# Side-chain changes in a minibinder against a DUF7793 protein

The target was a DUF7793 domain-containing protein from *Sorangium cellulosum*.

Target sequence: MNELGDERLRTRTGEFSFDKENRIIRFDLHEGAVQTLADAKENVAGLRRFSKGTPYAFLCDLTRCKATDLDARSYYGADEGRQAYLAMALVGARPIGRMIGNVFLAVYGNRDRPIRLFSDEREATRWLKGFAG

Starting binder sequence: LKMTVEEAIEKAKSLSEEEQIKFFKELLKEWKNGELDSNDYAKIIHKGFGGDKEKFFKILKEVFKDV

Backbone model:
């Protein structure tokens, strides 16, 4: 079924890994990362390459991330970016980042590949497991 | 917040784009003070801005440019 292993993939802003137990791809943002549109494009391409073309439940850990530009947020939520994952959980965003995220999701969020924000990684994992099968 | 969420939506709909930006910045201060829930803020912008995605993005850039 799923053959992803222990390999990791780095981009300028973060690192992909695979949680075998829950069948979730993780992306952990680097300390102080600021995500530009170019970074969002690199990270979506990285996700497609890491997943070997098969979309998974995706957990993005924003705990250490400083900021994500508005056009980068739009890219992650648009159709092109959404095709790279079954569902995306955004974990640990700072309060202002969560506010901006809520505003974007009010406009872009009602899709068959959902995005949700969480403060608690365990809640995010629980939600994502519904998509992993 | 001194009005209901629905009153804020209707107020936003009645405002020009420039006035909407000012209003949404004022509401952002209410959120920072713990006096407006983030889900309510998002709803007010979404339901109140009255336009397409291009207008939405323009408004957000101005409202959040110093944040």
């Amino acid at each position: 079924m799923n053959e992803l292993g222990d390999e990791r993939l780095r981009t300028r802003t973060g690192e992909f890994s695979f949680d075998k137990e829950n069948r979730i791809i993780r992306f952990d943002l680097h300390e102080g990362a600021v995500q530009t549109l170019a970074d969002a494009k690199e990270n979506v391409a990285g996700l497609r390459r890491f997943s070997k073309g098969t979309p998974y439940a995706f957990l993005c850990d924003l705990t250490r991330c400083k900021a994500t530009d508005l056009d980068a947020r739009s890219y992650y939520g648009a159709d092109e970016g959404r095709q790279a994952y079954l569902a995306m959980a955004l974990v640990g965003a700072r309060p202002i980042g969560r506010m901006i995220g809520n505003v974007f999701l009010a406009v872009y969020g009602n899709r068959d590949r959902p995005i949700r924000l969480f403060s608690d990684e365990r809640e995010a994992t629980r939600w994502l497991k519904g998509f992993a099968g | 917040l001194k009005m209901t969420v629905e009153e804020a939506i209707e107020k936003a709909k009645s405002l020009s784009e420039e006035e909407q930006i000012k209003f949404f910045k004022e509401l952002l201060k209410e959120w920072k003070n713990g006096e407006l829930d983030s889900n309510d803020y998002a709803k007010i912008i979404h339901k109140g801005f009255g336009g397409d995605k291009e207008k939405f993005f323009k408004i957000l850039k101005e409202v959040f440019k110093d944040v």

All structures and outcomes came from computation, and none was measured in an experiment.

## 1. H46A

With H46A, the binder was predicted to hold the target more firmly than the starting design did. In binder helix 3, H46 had lain against target A106 and V107 and hydrogen-bonded to the A106 backbone. Alanine gave up the bond but still touched both residues, suggesting that a methyl group fitted this nonpolar spot more comfortably than a polar ring. The mutant became the incumbent, the design on which further changes were made.

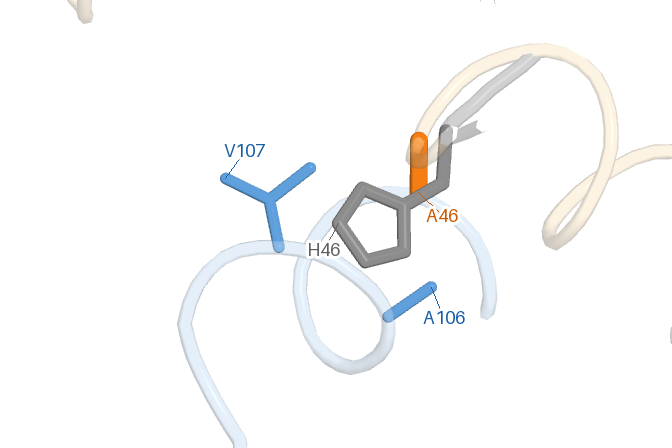
H46A beside target A106 and V107, with the old side chain gray, the new one orange and target residues blue. The close-ups each come from a single predicted structure, whose polar contacts are dashed; only those that persist from model to model count as bonds in the text.

## 2. A42K and F57I

A42K with F57I was expected to weaken binding, so the incumbent stayed. Binder position 42, in helix 3, kept target N102 but exchanged V103 for A106. Position 57, in helix 4, moved from target L70 and D71 to S74. Binder K61 gained a salt bridge to target D71, which apparently did not offset nonpolar contacts lost with target P95, M99 and F104.

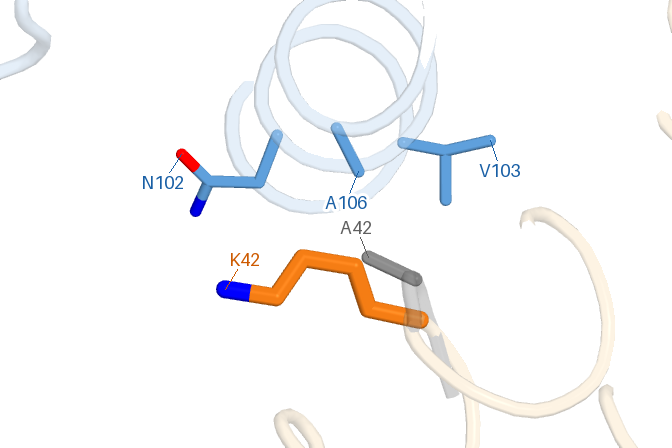
A42K with target N102, V103 and A106.

## 3. Y41I and V67K

As for Y41I with V67K, the modelled binder bound far more loosely, and both changes were dropped. In helix 3, isoleucine touched target M99 as tyrosine had. At the binder's tail, valine had rested on target I96, whereas lysine found no lasting partner. Binder A42, A46 and F56 also lost contacts. A charge beside a nonpolar patch or the missing ring could have been responsible.

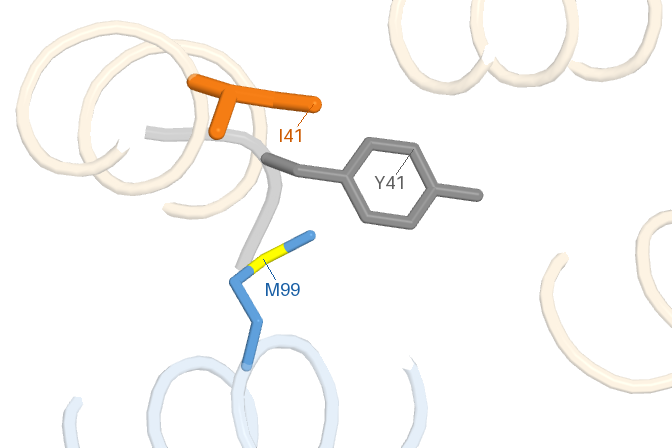
Y41I next to target M99.

## 4. F56K

With F56K, the binder was predicted to hold the target less firmly. From helix 4, the phenylalanine had reached target V103, F104, V107 and Y108, while lysine reached only V107. A flexible, charged chain was probably a poor substitute for a broad ring on this hydrophobic surface. F56 was retained.

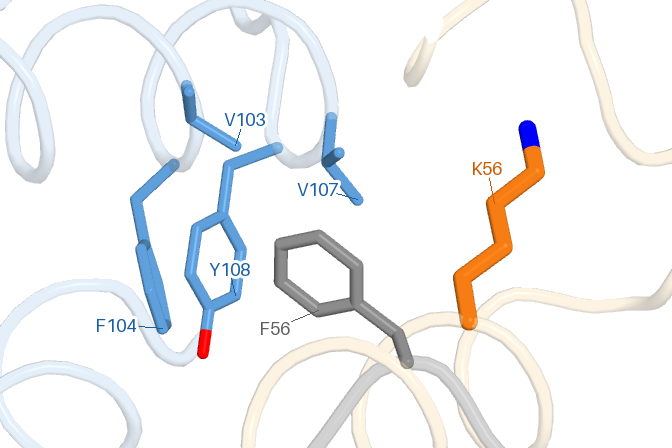
F56K among target V103, F104, V107 and Y108.

## 5. N39Q and A42Q

N39Q with A42Q was expected to leave binding about as it was, and neither change was kept. In binder helix 3, N39 had only grazed target N102, and Q39 made no consistent contact. Binder Q42 met target N102 and V103 just as alanine had, so that position seemed to have room for a longer, neutral side chain.

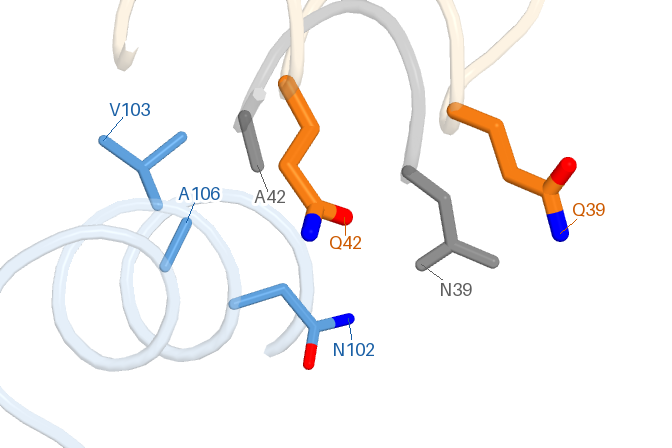
A42Q and N39Q near target N102, V103 and A106.

## 6. W31Y and K53F

Carrying W31Y and K53F, the modelled binder bound more loosely than the incumbent and was set aside. In helix 2, tryptophan had covered target P95, I96 and M99, of which tyrosine kept only M99. In helix 4, phenylalanine preserved lysine's contact with target Y108 and added V107. With contacts lost at one site and gained at the other, the cause remained unclear.

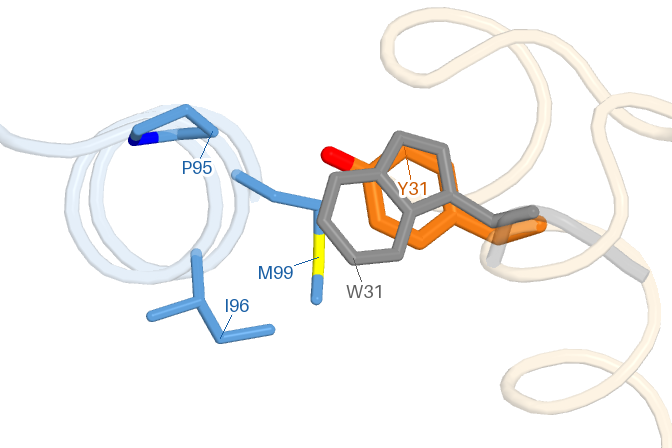
W31Y with target P95, I96 and M99.

## 7. F57S and F64W

With F57S and F64W, the predicted hold on the target was weaker, and the incumbent stood. Serine gave up target L70 and D71 and merely brushed S74 and Y108. Farther along binder helix 4, tryptophan kept target I100, lost M99 and added L70, V103 and F104. Binder L60 meanwhile lost target V103, hinting that the larger ring crowded its neighbor.

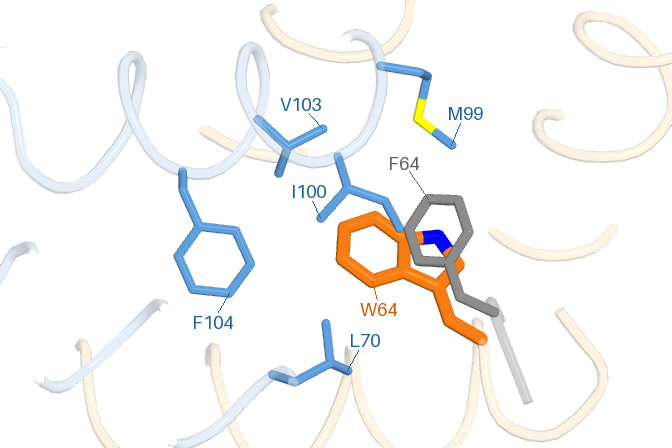
F64W amid target L70, M99, I100, V103 and F104.

## 8. V67F

V67F was expected to make little difference to binding. Both side chains lay against target I96 from the binder's terminal loop, and the ring found no additional partner. Valine apparently supplied enough nonpolar surface, and it stayed.

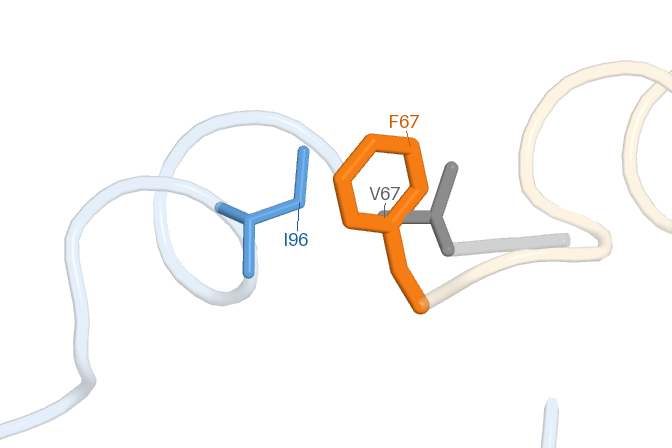
V67F beside target I96.

## 9. K53I and K61L

For K53I with K61L, the computed binding was looser, and both lysines were retained. These helix 4 positions still touched target Y108 and L70, respectively, so the contacts did not explain the decline. Making the pair more hydrophobic was no advantage in itself.

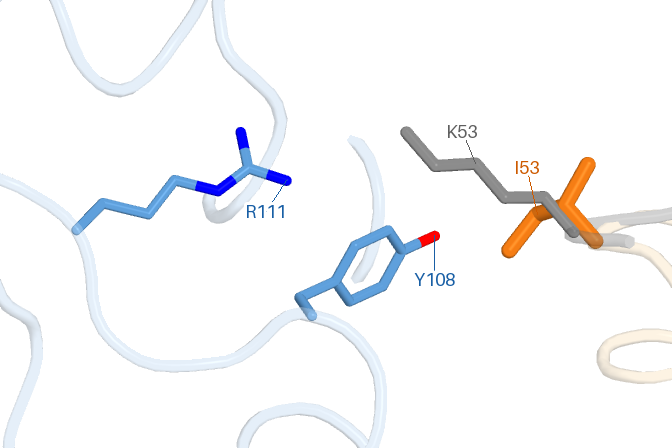
K53I near target Y108 and R111.

## 10. A46L

With A46L, the binder was predicted to hold the target far less firmly. Leucine touched target A106 and V107 as alanine had, but binder A42 lost target N102, and binder F56 lost target F104. Since alanine had also outperformed histidine, bulk here probably pushed the surfaces out of register. A46 remained.

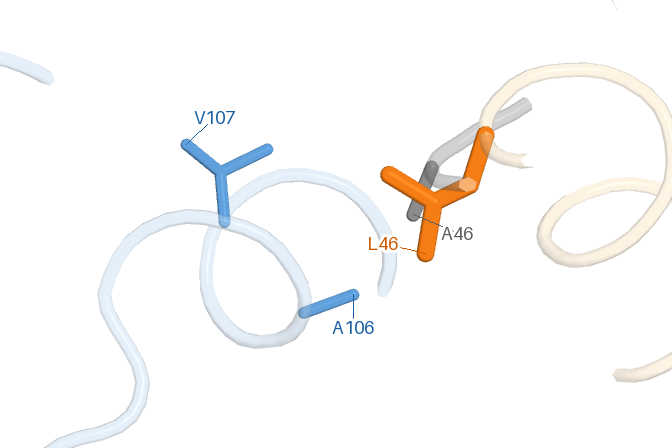
A46L against target A106 and V107.

## 11. F57D

F57D was expected to leave binding essentially unchanged and did not displace the incumbent. The ring's contacts with target L70 and D71 gave way to a hydrogen bond with target S74, while binder K61 also lost L70. The polar bond may have roughly repaid the lost packing.

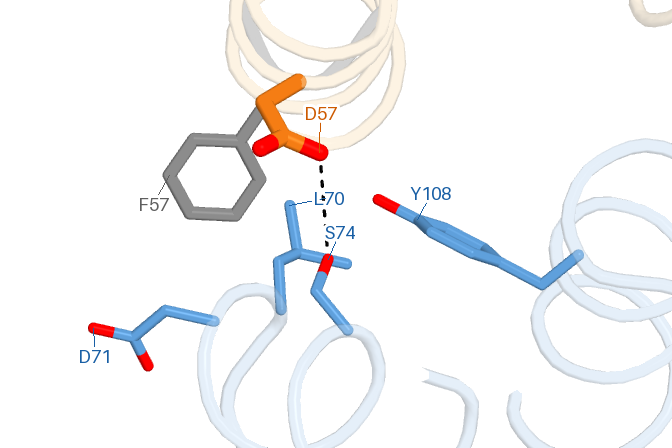
F57D with target L70, D71, S74 and Y108.

## 12. W31A and L60A

Given W31A and L60A, the modelled binder bound more tightly and became the incumbent. Binder position 31 kept target M99 but released P95 and I96, while position 60, in helix 4, kept target F104 but released V103. Binder K32 now reached target M99, and binder F64 shifted from M99 to V103. Removing bulk may have let these neighbors settle better, although neither change was tested alone.

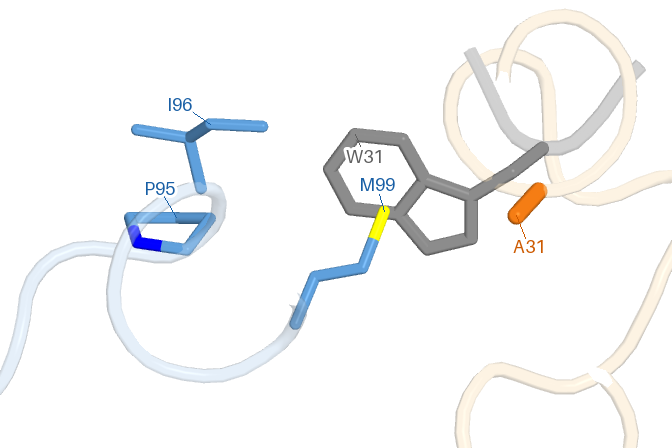
W31A with target P95, I96 and M99.

## 13. K32V and F64W

With K32V and F64W, the predicted hold was much weaker, and the pair was discarded. In helix 2, lysine had leaned on target M99, whereas the shorter valine only skimmed I96 and M99. Tryptophan kept target I100 and V103 and added F104, which binder A60 lost. Both mutants containing W64 thus cost position 60 a contact, consistent with crowding, though each carried a second change.

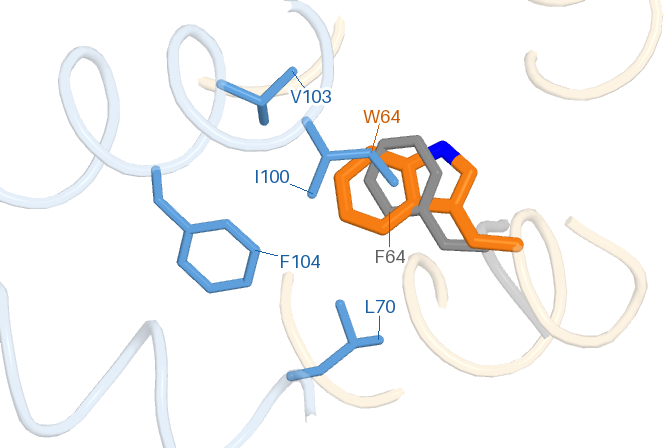
F64W beside target I100, V103 and F104.

## 14. L28I and F56T

L28I with F56T was expected to weaken binding greatly, so neither was adopted. Binder position 28, in helix 2, touched target M99 either way. Threonine at 56 kept target V107 but lost V103, F104 and Y108, and binder F57 moved from target L70 and D71 onto F104 and V107. The resemblance to F56K made the missing ring the likelier cause.

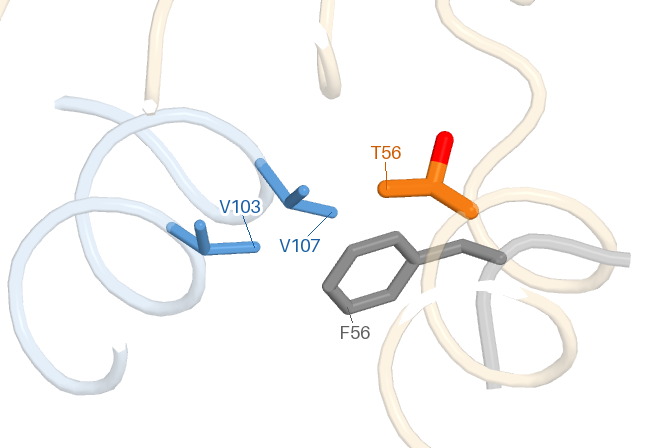
F56T near target V103 and V107, with the old binder superimposed on the new pose.

## 15. Y41F

As for Y41F, the modelled binder bound about as tightly as the incumbent. Either ring rested on target V103, although binder A31 lost target M99 in the mutant. The hydroxyl therefore seemed dispensable, but the incumbent kept its tyrosine.

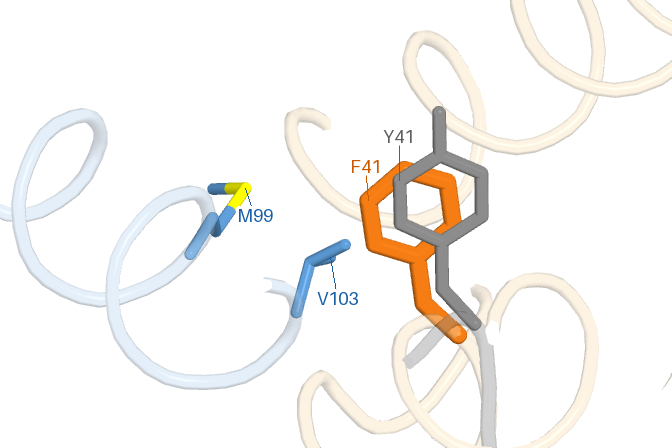
Y41F with target M99 and V103.

## 16. S38E and F57D

With S38E and F57D, the binder was predicted to hold the target more firmly, and both changes were kept. In helix 3, serine had hydrogen-bonded to target N102. The longer, negatively charged glutamate instead formed a salt bridge with target R98 and lay against M99. Aspartate at 57 traded target L70 and D71 for hydrogen bonds to the hydroxyls of S74 and Y108. F57D alone had been neutral, which pointed toward S38E, but that comparison involved an earlier incumbent and no bond to Y108.

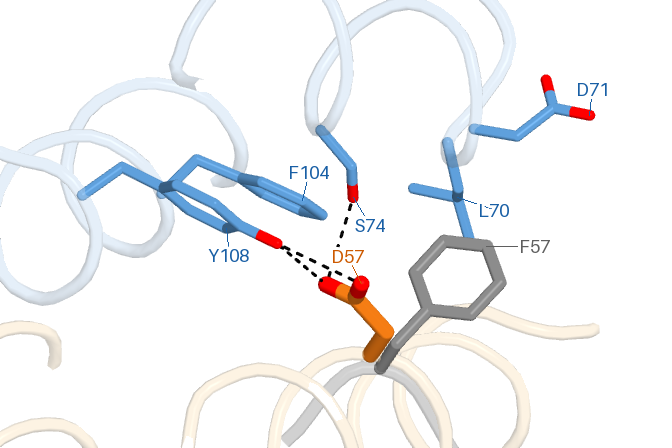
F57D among target L70, D71, S74, F104 and Y108.

## The resulting design and the target's preferences

The best design carried W31A, S38E, H46A, F57D and L60A. It was predicted to bind far better than the start, and its interface was modelled with confidence.

Final binder sequence: LKMTVEEAIEKAKSLSEEEQIKFFKELLKEAKNGELDENDYAKIIAKGFGGDKEKFDKIAKEVFKDV

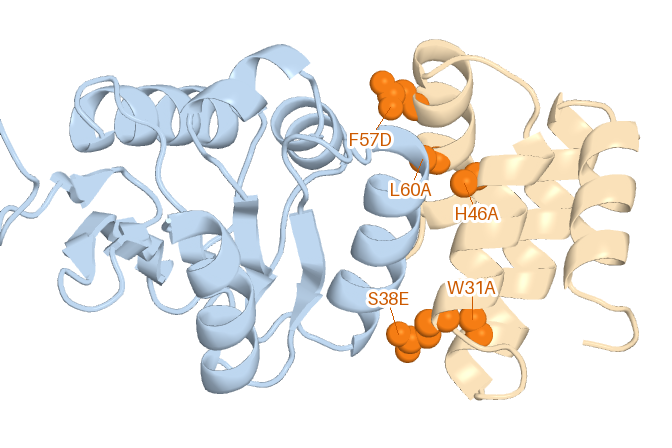
The whole final complex, with the target pale blue, the binder pale orange and side chains that differ from the start as orange spheres.

The predictions favored a hydrophobic center built on an aromatic ring at binder position 56, spanning target V103, F104, V107 and Y108. Around it, binder F64 covered target L70, I100 and V103, binder I45 and either ring tested at 41 met V103, and a nonpolar residue at 67 met target I96. They also favored small side chains, with alanine at binder position 46 and, as a pair, at 31 and 60. Acidic residues at 38 and 57 together suited target R98, S74 and Y108.

The predictions disfavored bulk at binder position 46 and loss of the ring at 56. Paired changes gave more tentative warnings against tryptophan at 64, lysine at 42 or 67, isoleucine at 41, and hydrophobic replacements for the binder's lysines at 32, 53 and 61.